Side-chain changes in a nanobody designed against a Francisella tularensis YecA family protein

Target sequence: PLSYRAEALTDWIRGFLSGVGLFGLDFENSKDQEIKEAISDLMKISNMDYEALGEDESSEEDFIELLEYTKVAVLLID

Starting nanobody (VHH), numbered sequentially along the chain: QVQLVESGGGLVQAGGSLRLSCAASGILFFQFAMAWYRQDPGKQRALVARILPLGSTRYDDSVKGRFTISRDNAKNTVHLQMNSLKPEDTAVYYCNARHVVIYRDYWGQGTQVTVSS

Modelled complex:
Amino acid sequence: PLSYRAEALTDWIRGFLSGVGLFGLDFENSKDQEIKEAISDLMKISNMDYEALGEDESSEEDFIELLEYTKVAVLLID
Amino acid sequence: QVQLVESGGGLVQAGGSLRLSCAASGILFFQFAMAWYRQDPGKQRALVARILPLGSTRYDDSVKGRFTISRDNAKNTVHLQMNSLKPEDTAVYYCNARHVVIYRDYWGQGTQVTVSS
């Protein structure tokens, strides 16, 4: 179901962000505005209310957009 | 200040082609799904095509195979190539940018496309 896939995405993002923190990187104080925005966006996605998601086509499309964006954000931070 | 500036509209004969362009400024382009919408008089705007930051696309069924949306992330532009135009494609076309995380929308002022028989 969509909520399970969304929960998995949030778990993955939290692991990624924890890894960034464990290497002593301070991206929130970065001068690079794109990296700061990407981290802020990932934090928002990691806190989404995935149990509130519907199972209709619109909800699926929204999830695909978030998944694709997550890839962009990770590549930018990397 | 966010700006979306459309260009490329005009009058064209049926069967012809137009290429719409939209230049975005004041946004971080990678955060946005870009789209073209159309509006007929007295109706709500309807999605024509959408393109996600990594290039995935969606099209309204009536334009599949005839229209192609593309984006150039280095130039902050999105384009709609409109081929095999029909009189029913006549409408005002709007560029839309939607932030993929917070769903904040920005809109252009629109460009008129008129297809004559």

All structures and binding outcomes described here were computed, and none was measured.

With Ala33Ser+Tyr103Lys, the modelled interface improved on the starting design, and this variant became the baseline. In CDR1, Ala33 had made no consistent contact, whereas serine hydrogen-bonded to target Glu65. In CDR3, Tyr103 had only grazed target Asp62, whereas lysine formed salt bridges with Asp62 and Glu65. Both changes suited this acidic patch, but their contributions could not be separated.

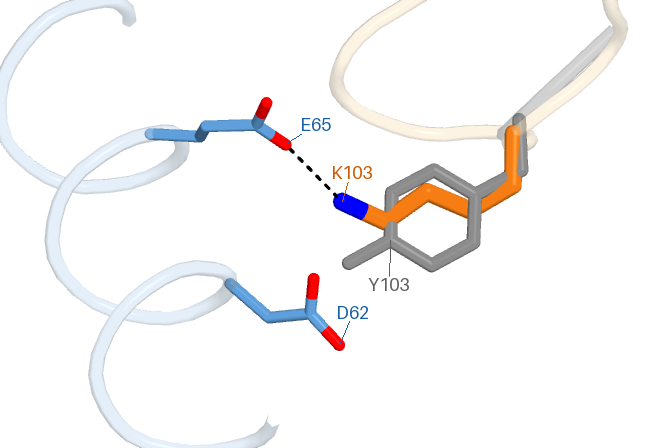
Tyr103Lys beside target Asp62 and Glu65, with the old side chain in gray, the new one in orange and target residues in blue. Here and below, any dashes link polar atoms that lie close in one sampled model; the text goes by what most predictions agree on, which may be fewer bonds.

Gln31Arg, in CDR1, was expected to bind about as well as the baseline and was not retained. Glutamine's hydrogen bonds to target Glu37 and Asp41 became salt bridges, and packing against target Tyr69 persisted. The cost of desolvating a charge may have offset the added attraction.

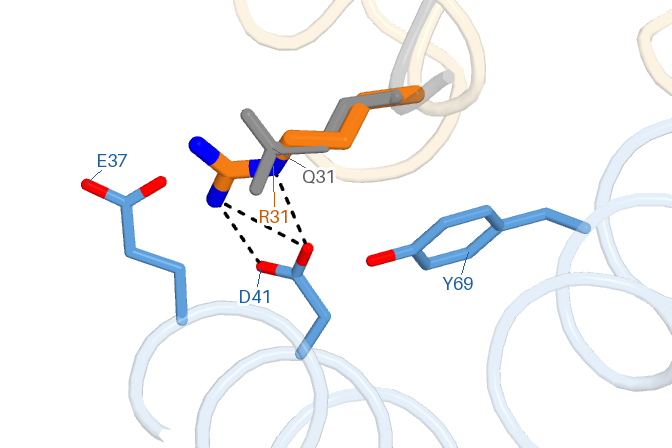
Gln31Arg with target Glu37, Asp41 and Tyr69.

Leu28Ser, also in CDR1, was expected to be a much weaker binder. Leucine had rested against target Glu37, but the serine variant could not be placed reliably, leaving its contacts unknown.

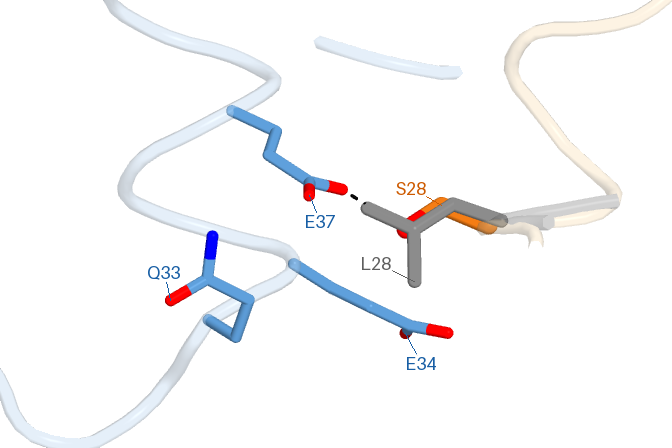
Leu28Ser with target Gln33, Glu34 and Glu37.

The CDR3 change Val100Ala improved the modelled interface and joined the baseline. Alanine gave up valine's contact with target Leu66 but still packed against Glu65 and Tyr69. Nearby, binder Arg98 gained salt bridges to target Asp62 and Glu65, suggesting that the smaller side chain let the loop settle against the acidic patch.

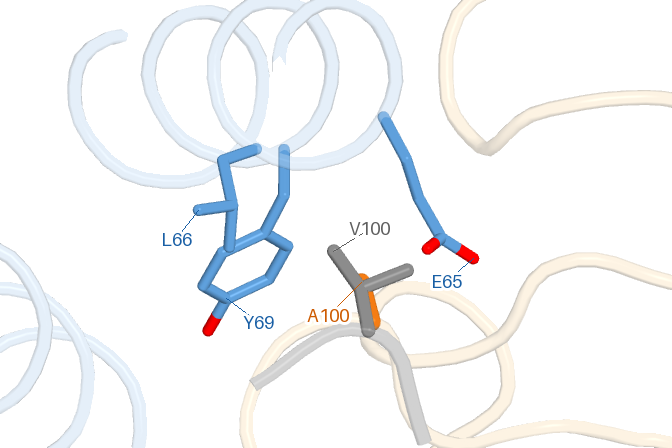
Val100Ala with target Glu65, Leu66 and Tyr69.

When Leu28Ser was applied to this baseline, the modelled interface deteriorated sharply. Serine touched and hydrogen-bonded to target Glu34 instead of packing on Glu37. Binder Phe30 lost target Glu34 and Tyr69, and binder Gln31 lost its bond to Glu37. Despite new contacts from binder Gln31 and His99, the pattern suggested that leucine had helped position CDR1.

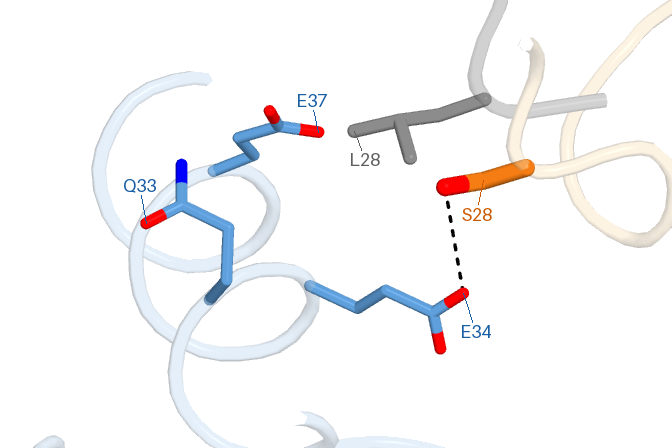
Leu28Ser with target Gln33, Glu34 and Glu37.

Leu54Lys, in CDR2, gave a much weaker predicted binder. Like leucine, lysine packed against target Glu68, Lys71 and Val72, with its backbone hydrogen-bonded to Glu68. Binder Leu52 lost target Ile64, however, and binder Arg98 lost its salt bridge to Glu65. A long, positive side chain beside target Lys71 may have been unfavorable.

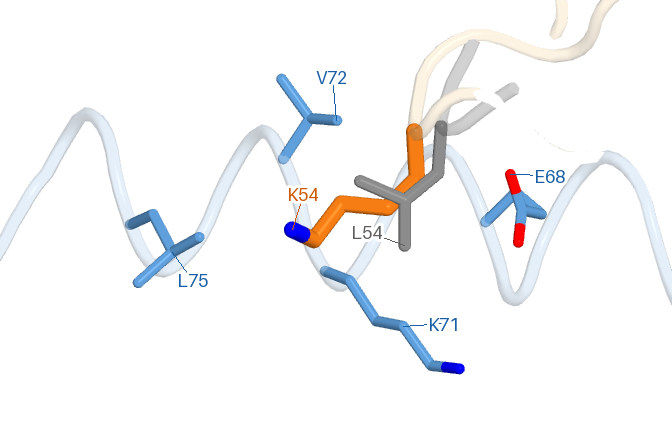
Leu54Lys with target Glu68, Lys71, Val72 and Leu75.

Arg58Gly+Arg98Tyr was expected to bind far more weakly, and no dependable binding arrangement emerged. In CDR2, Arg58 had only brushed target Glu61, while Arg98 had formed salt bridges with Asp62 and Glu65. Removing positive charge opposite these acids was a plausible cause, although neither change was tested alone.

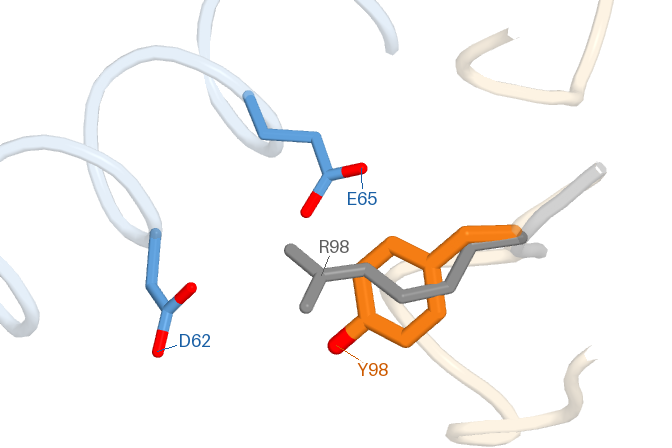
Arg98Tyr, superimposed on the earlier design's pose, with target Asp62 and Glu65.

Leu54Phe made the modelled interface deteriorate substantially. Phenylalanine preserved leucine's contacts with target Glu68, Lys71 and Val72 and also reached Leu75. These contacts did not explain the decline, though the ring may have been too bulky.

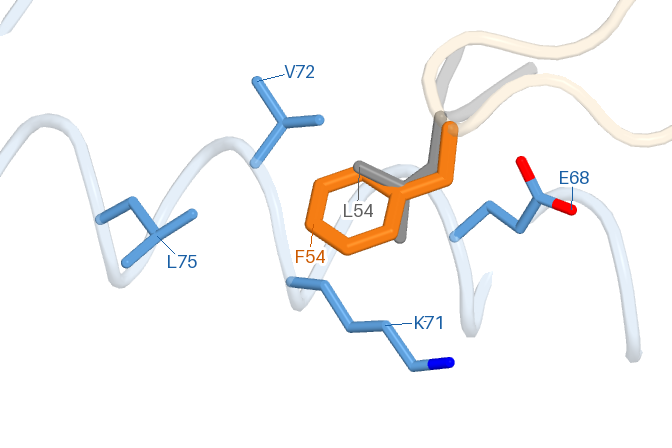
Leu54Phe with target Glu68, Lys71, Val72 and Leu75.

Ala100Leu was expected to be a weaker binder. Leucine touched target Glu65 and Tyr69 as alanine had, and binder Lys103 gained a salt bridge to Asp62. However, binder Ser33 lost its bond to target Glu65, and binder Leu52 and Pro53 lost Ile64 and Tyr69, respectively. As alanine had also outperformed valine, space here appeared limited.

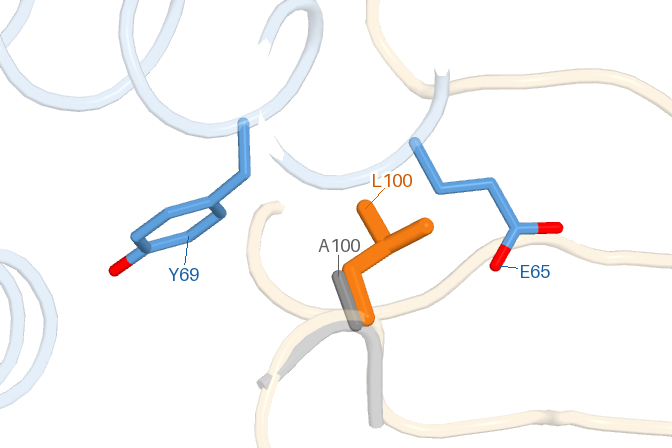
Ala100Leu with target Glu65 and Tyr69.

For Gln31Glu, predicted binding was much weaker and the nanobody's placement was uncertain. Glutamine's amide had donated hydrogen bonds to target Glu37 and Asp41. A carboxylate of similar size could not do so and was probably repelled by both.

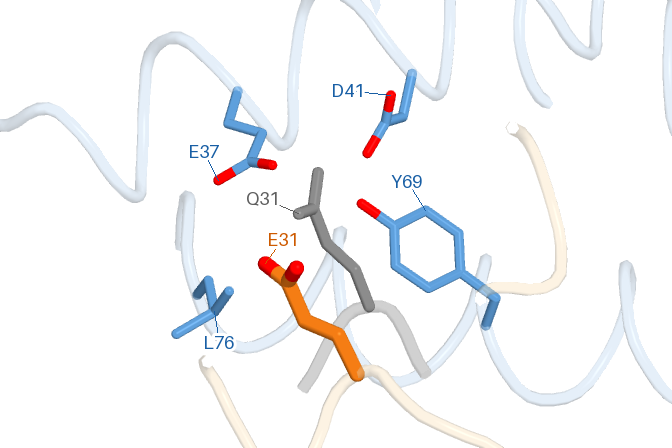
Gln31Glu with target Glu37, Asp41, Tyr69 and Leu76.

Val101Trp, in CDR3, was expected to be a far weaker binder and yielded no trustworthy model of the complex. Valine had nestled among target Asp41, Lys44, Ile45 and Tyr69, a space probably too small for an indole ring.

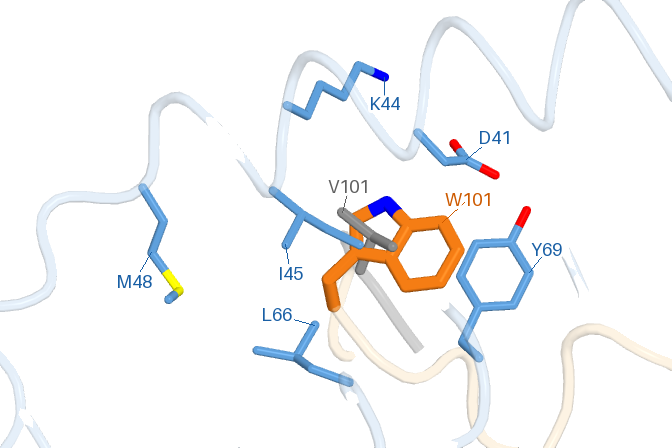
Val101Trp with target Asp41, Lys44, Ile45, Met48, Leu66 and Tyr69.

The modelled interface deteriorated greatly with Phe30Lys, in CDR1. Phenylalanine had packed against target Glu34, Tyr69, Val72 and Leu76, whereas lysine merely skimmed the last two. Binder Leu28 lost its contact and binder Gln31 its hydrogen bonds, although Gln31 and His99 found new partners. This largely hydrophobic patch seemed ill suited to a charge.

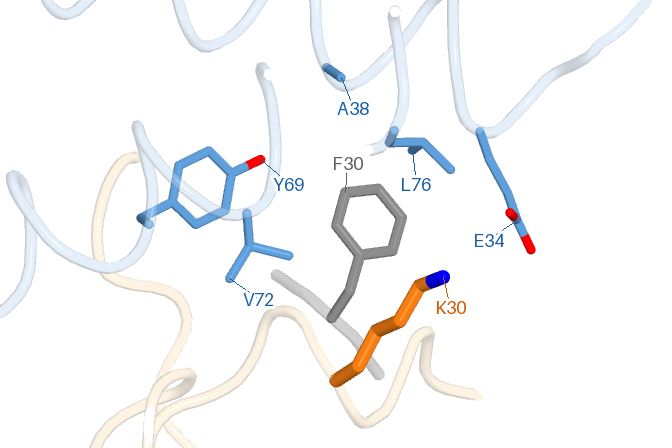
Phe30Lys with target Glu34, Ala38, Tyr69, Val72 and Leu76.

Gln31Phe produced a much weaker predicted binder. The ring packed against target Tyr69, Val72, Ala73 and Leu76 but could not hydrogen-bond to Glu37 or Asp41. Binder Leu28 and Phe30 lost contacts, while binder His99 gained some. The new ring appeared to compete with Phe30 for the same patch.

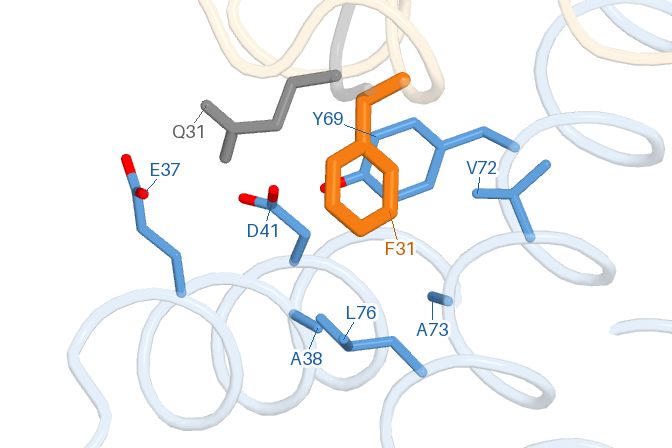
Gln31Phe with target Glu37, Ala38, Asp41, Tyr69, Val72, Ala73 and Leu76.

Leu54Ala was expected to be a stronger binder and became the baseline. Alanine no longer reached target Lys71 or Val72 but kept its packing and backbone bond with Glu68. Binder Pro53 gained packing on target Glu68 and binder Lys103 on Asp62, while binder Leu52 lost Ile64. Taken with the lysine and phenylalanine results, this suggested that CDR2 seated better with little bulk here.

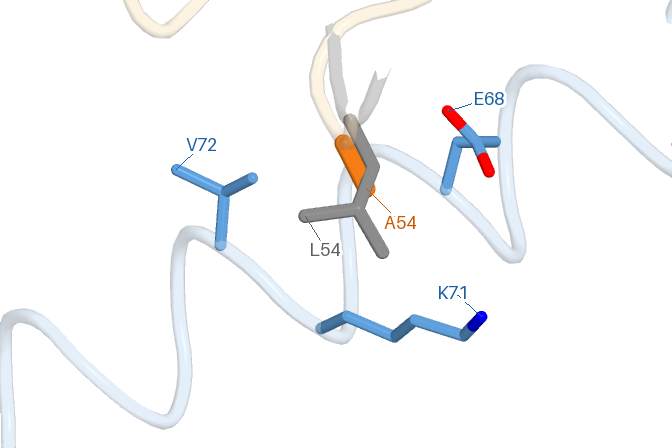
Leu54Ala with target Glu68, Lys71 and Val72.

With Leu28Pro, the modelled interface deteriorated markedly. Proline packed on target Glu34 rather than Glu37. As with serine, binder Phe30 lost target Glu34 and Tyr69, binder Gln31 lost its bond to Glu37, and binder His99 gained contacts. The shared pattern pointed to the missing leucine more than to proline's rigidity.

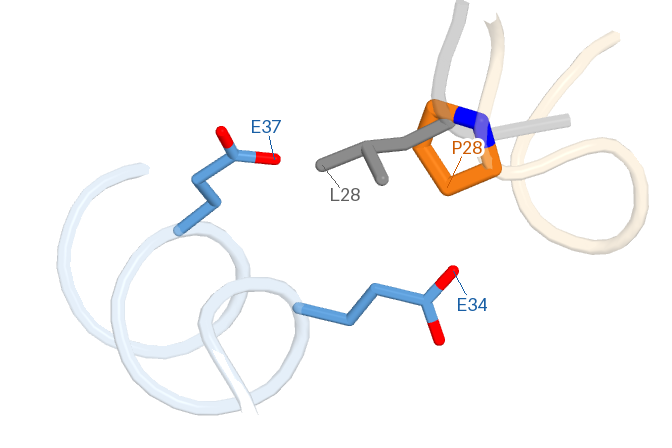
Leu28Pro with target Glu34 and Glu37.

Pro53Arg, in CDR2, was expected to bind much more weakly. Proline had packed against target Glu68 and Tyr69, whereas arginine lay against Val72. Binder residues 54 to 56 all lost their backbone hydrogen bonds to target Glu68, so proline had probably held the turn in shape.

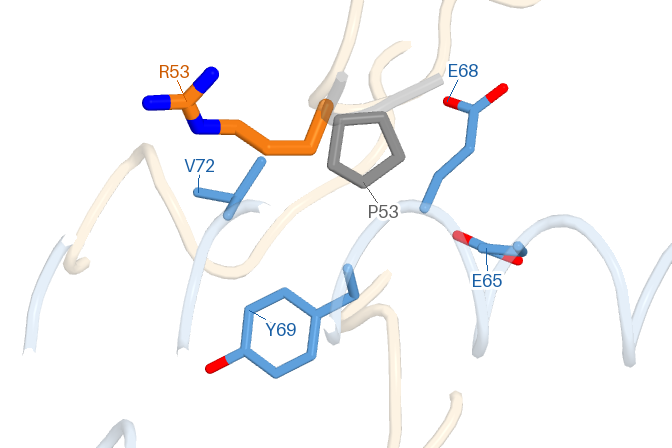
Pro53Arg with target Glu65, Glu68, Tyr69 and Val72.

The best design overall carried Ala33Ser+Leu54Ala+Val100Ala+Tyr103Lys. It was expected to be a far stronger binder than the starting nanobody, and its interface was modelled with confidence.

Final sequence: QVQLVESGGGLVQAGGSLRLSCAASGILFFQFSMAWYRQDPGKQRALVARILPAGSTRYDDSVKGRFTISRDNAKNTVHLQMNSLKPEDTAVYYCNARHAVIKRDYWGQGTQVTVSS

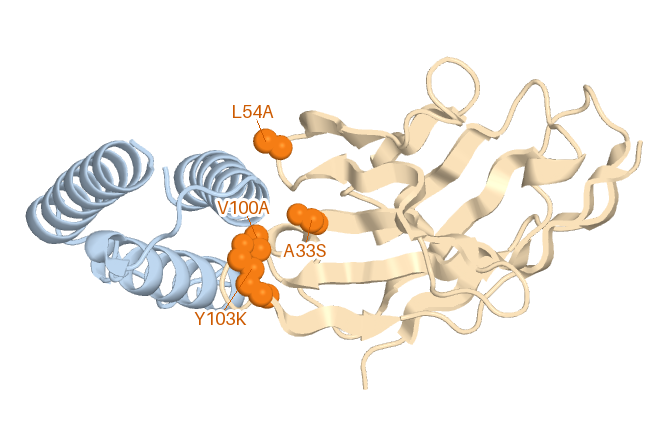
The final complex, with the target in pale blue, the binder in pale orange and side chains differing from the start as orange spheres.

On this helical, acidic target surface, the predictions favored positive charges and hydrogen-bond donors placed opposite carboxylates. Binder Arg58, Arg98, Lys103 and Ser33 together engaged target Glu61, Asp62 and Glu65, although their individual contributions were not isolated. Binder position 31 called for a donor to target Glu37 and Asp41, with glutamine and arginine serving about equally. In CDR2, the predictions favored Pro53, apparently because it let the backbone of residues 54 to 56 bond to target Glu68.

Nonpolar contacts depended on fit. The models favored binder Leu28 against target Glu37, binder Phe30 on the patch around target Tyr69, Val72 and Leu76, and a compact binder Val101 beside target Ile45. Alanine was preferred at binder positions 54 and 100, even though it touched fewer target residues. The predictions argued against bulk at binder positions 54, 100 and 101, an acid or aromatic ring at 31, serine or proline at 28, and positive charge at 30, 53 or 54, despite the target's overall acidity.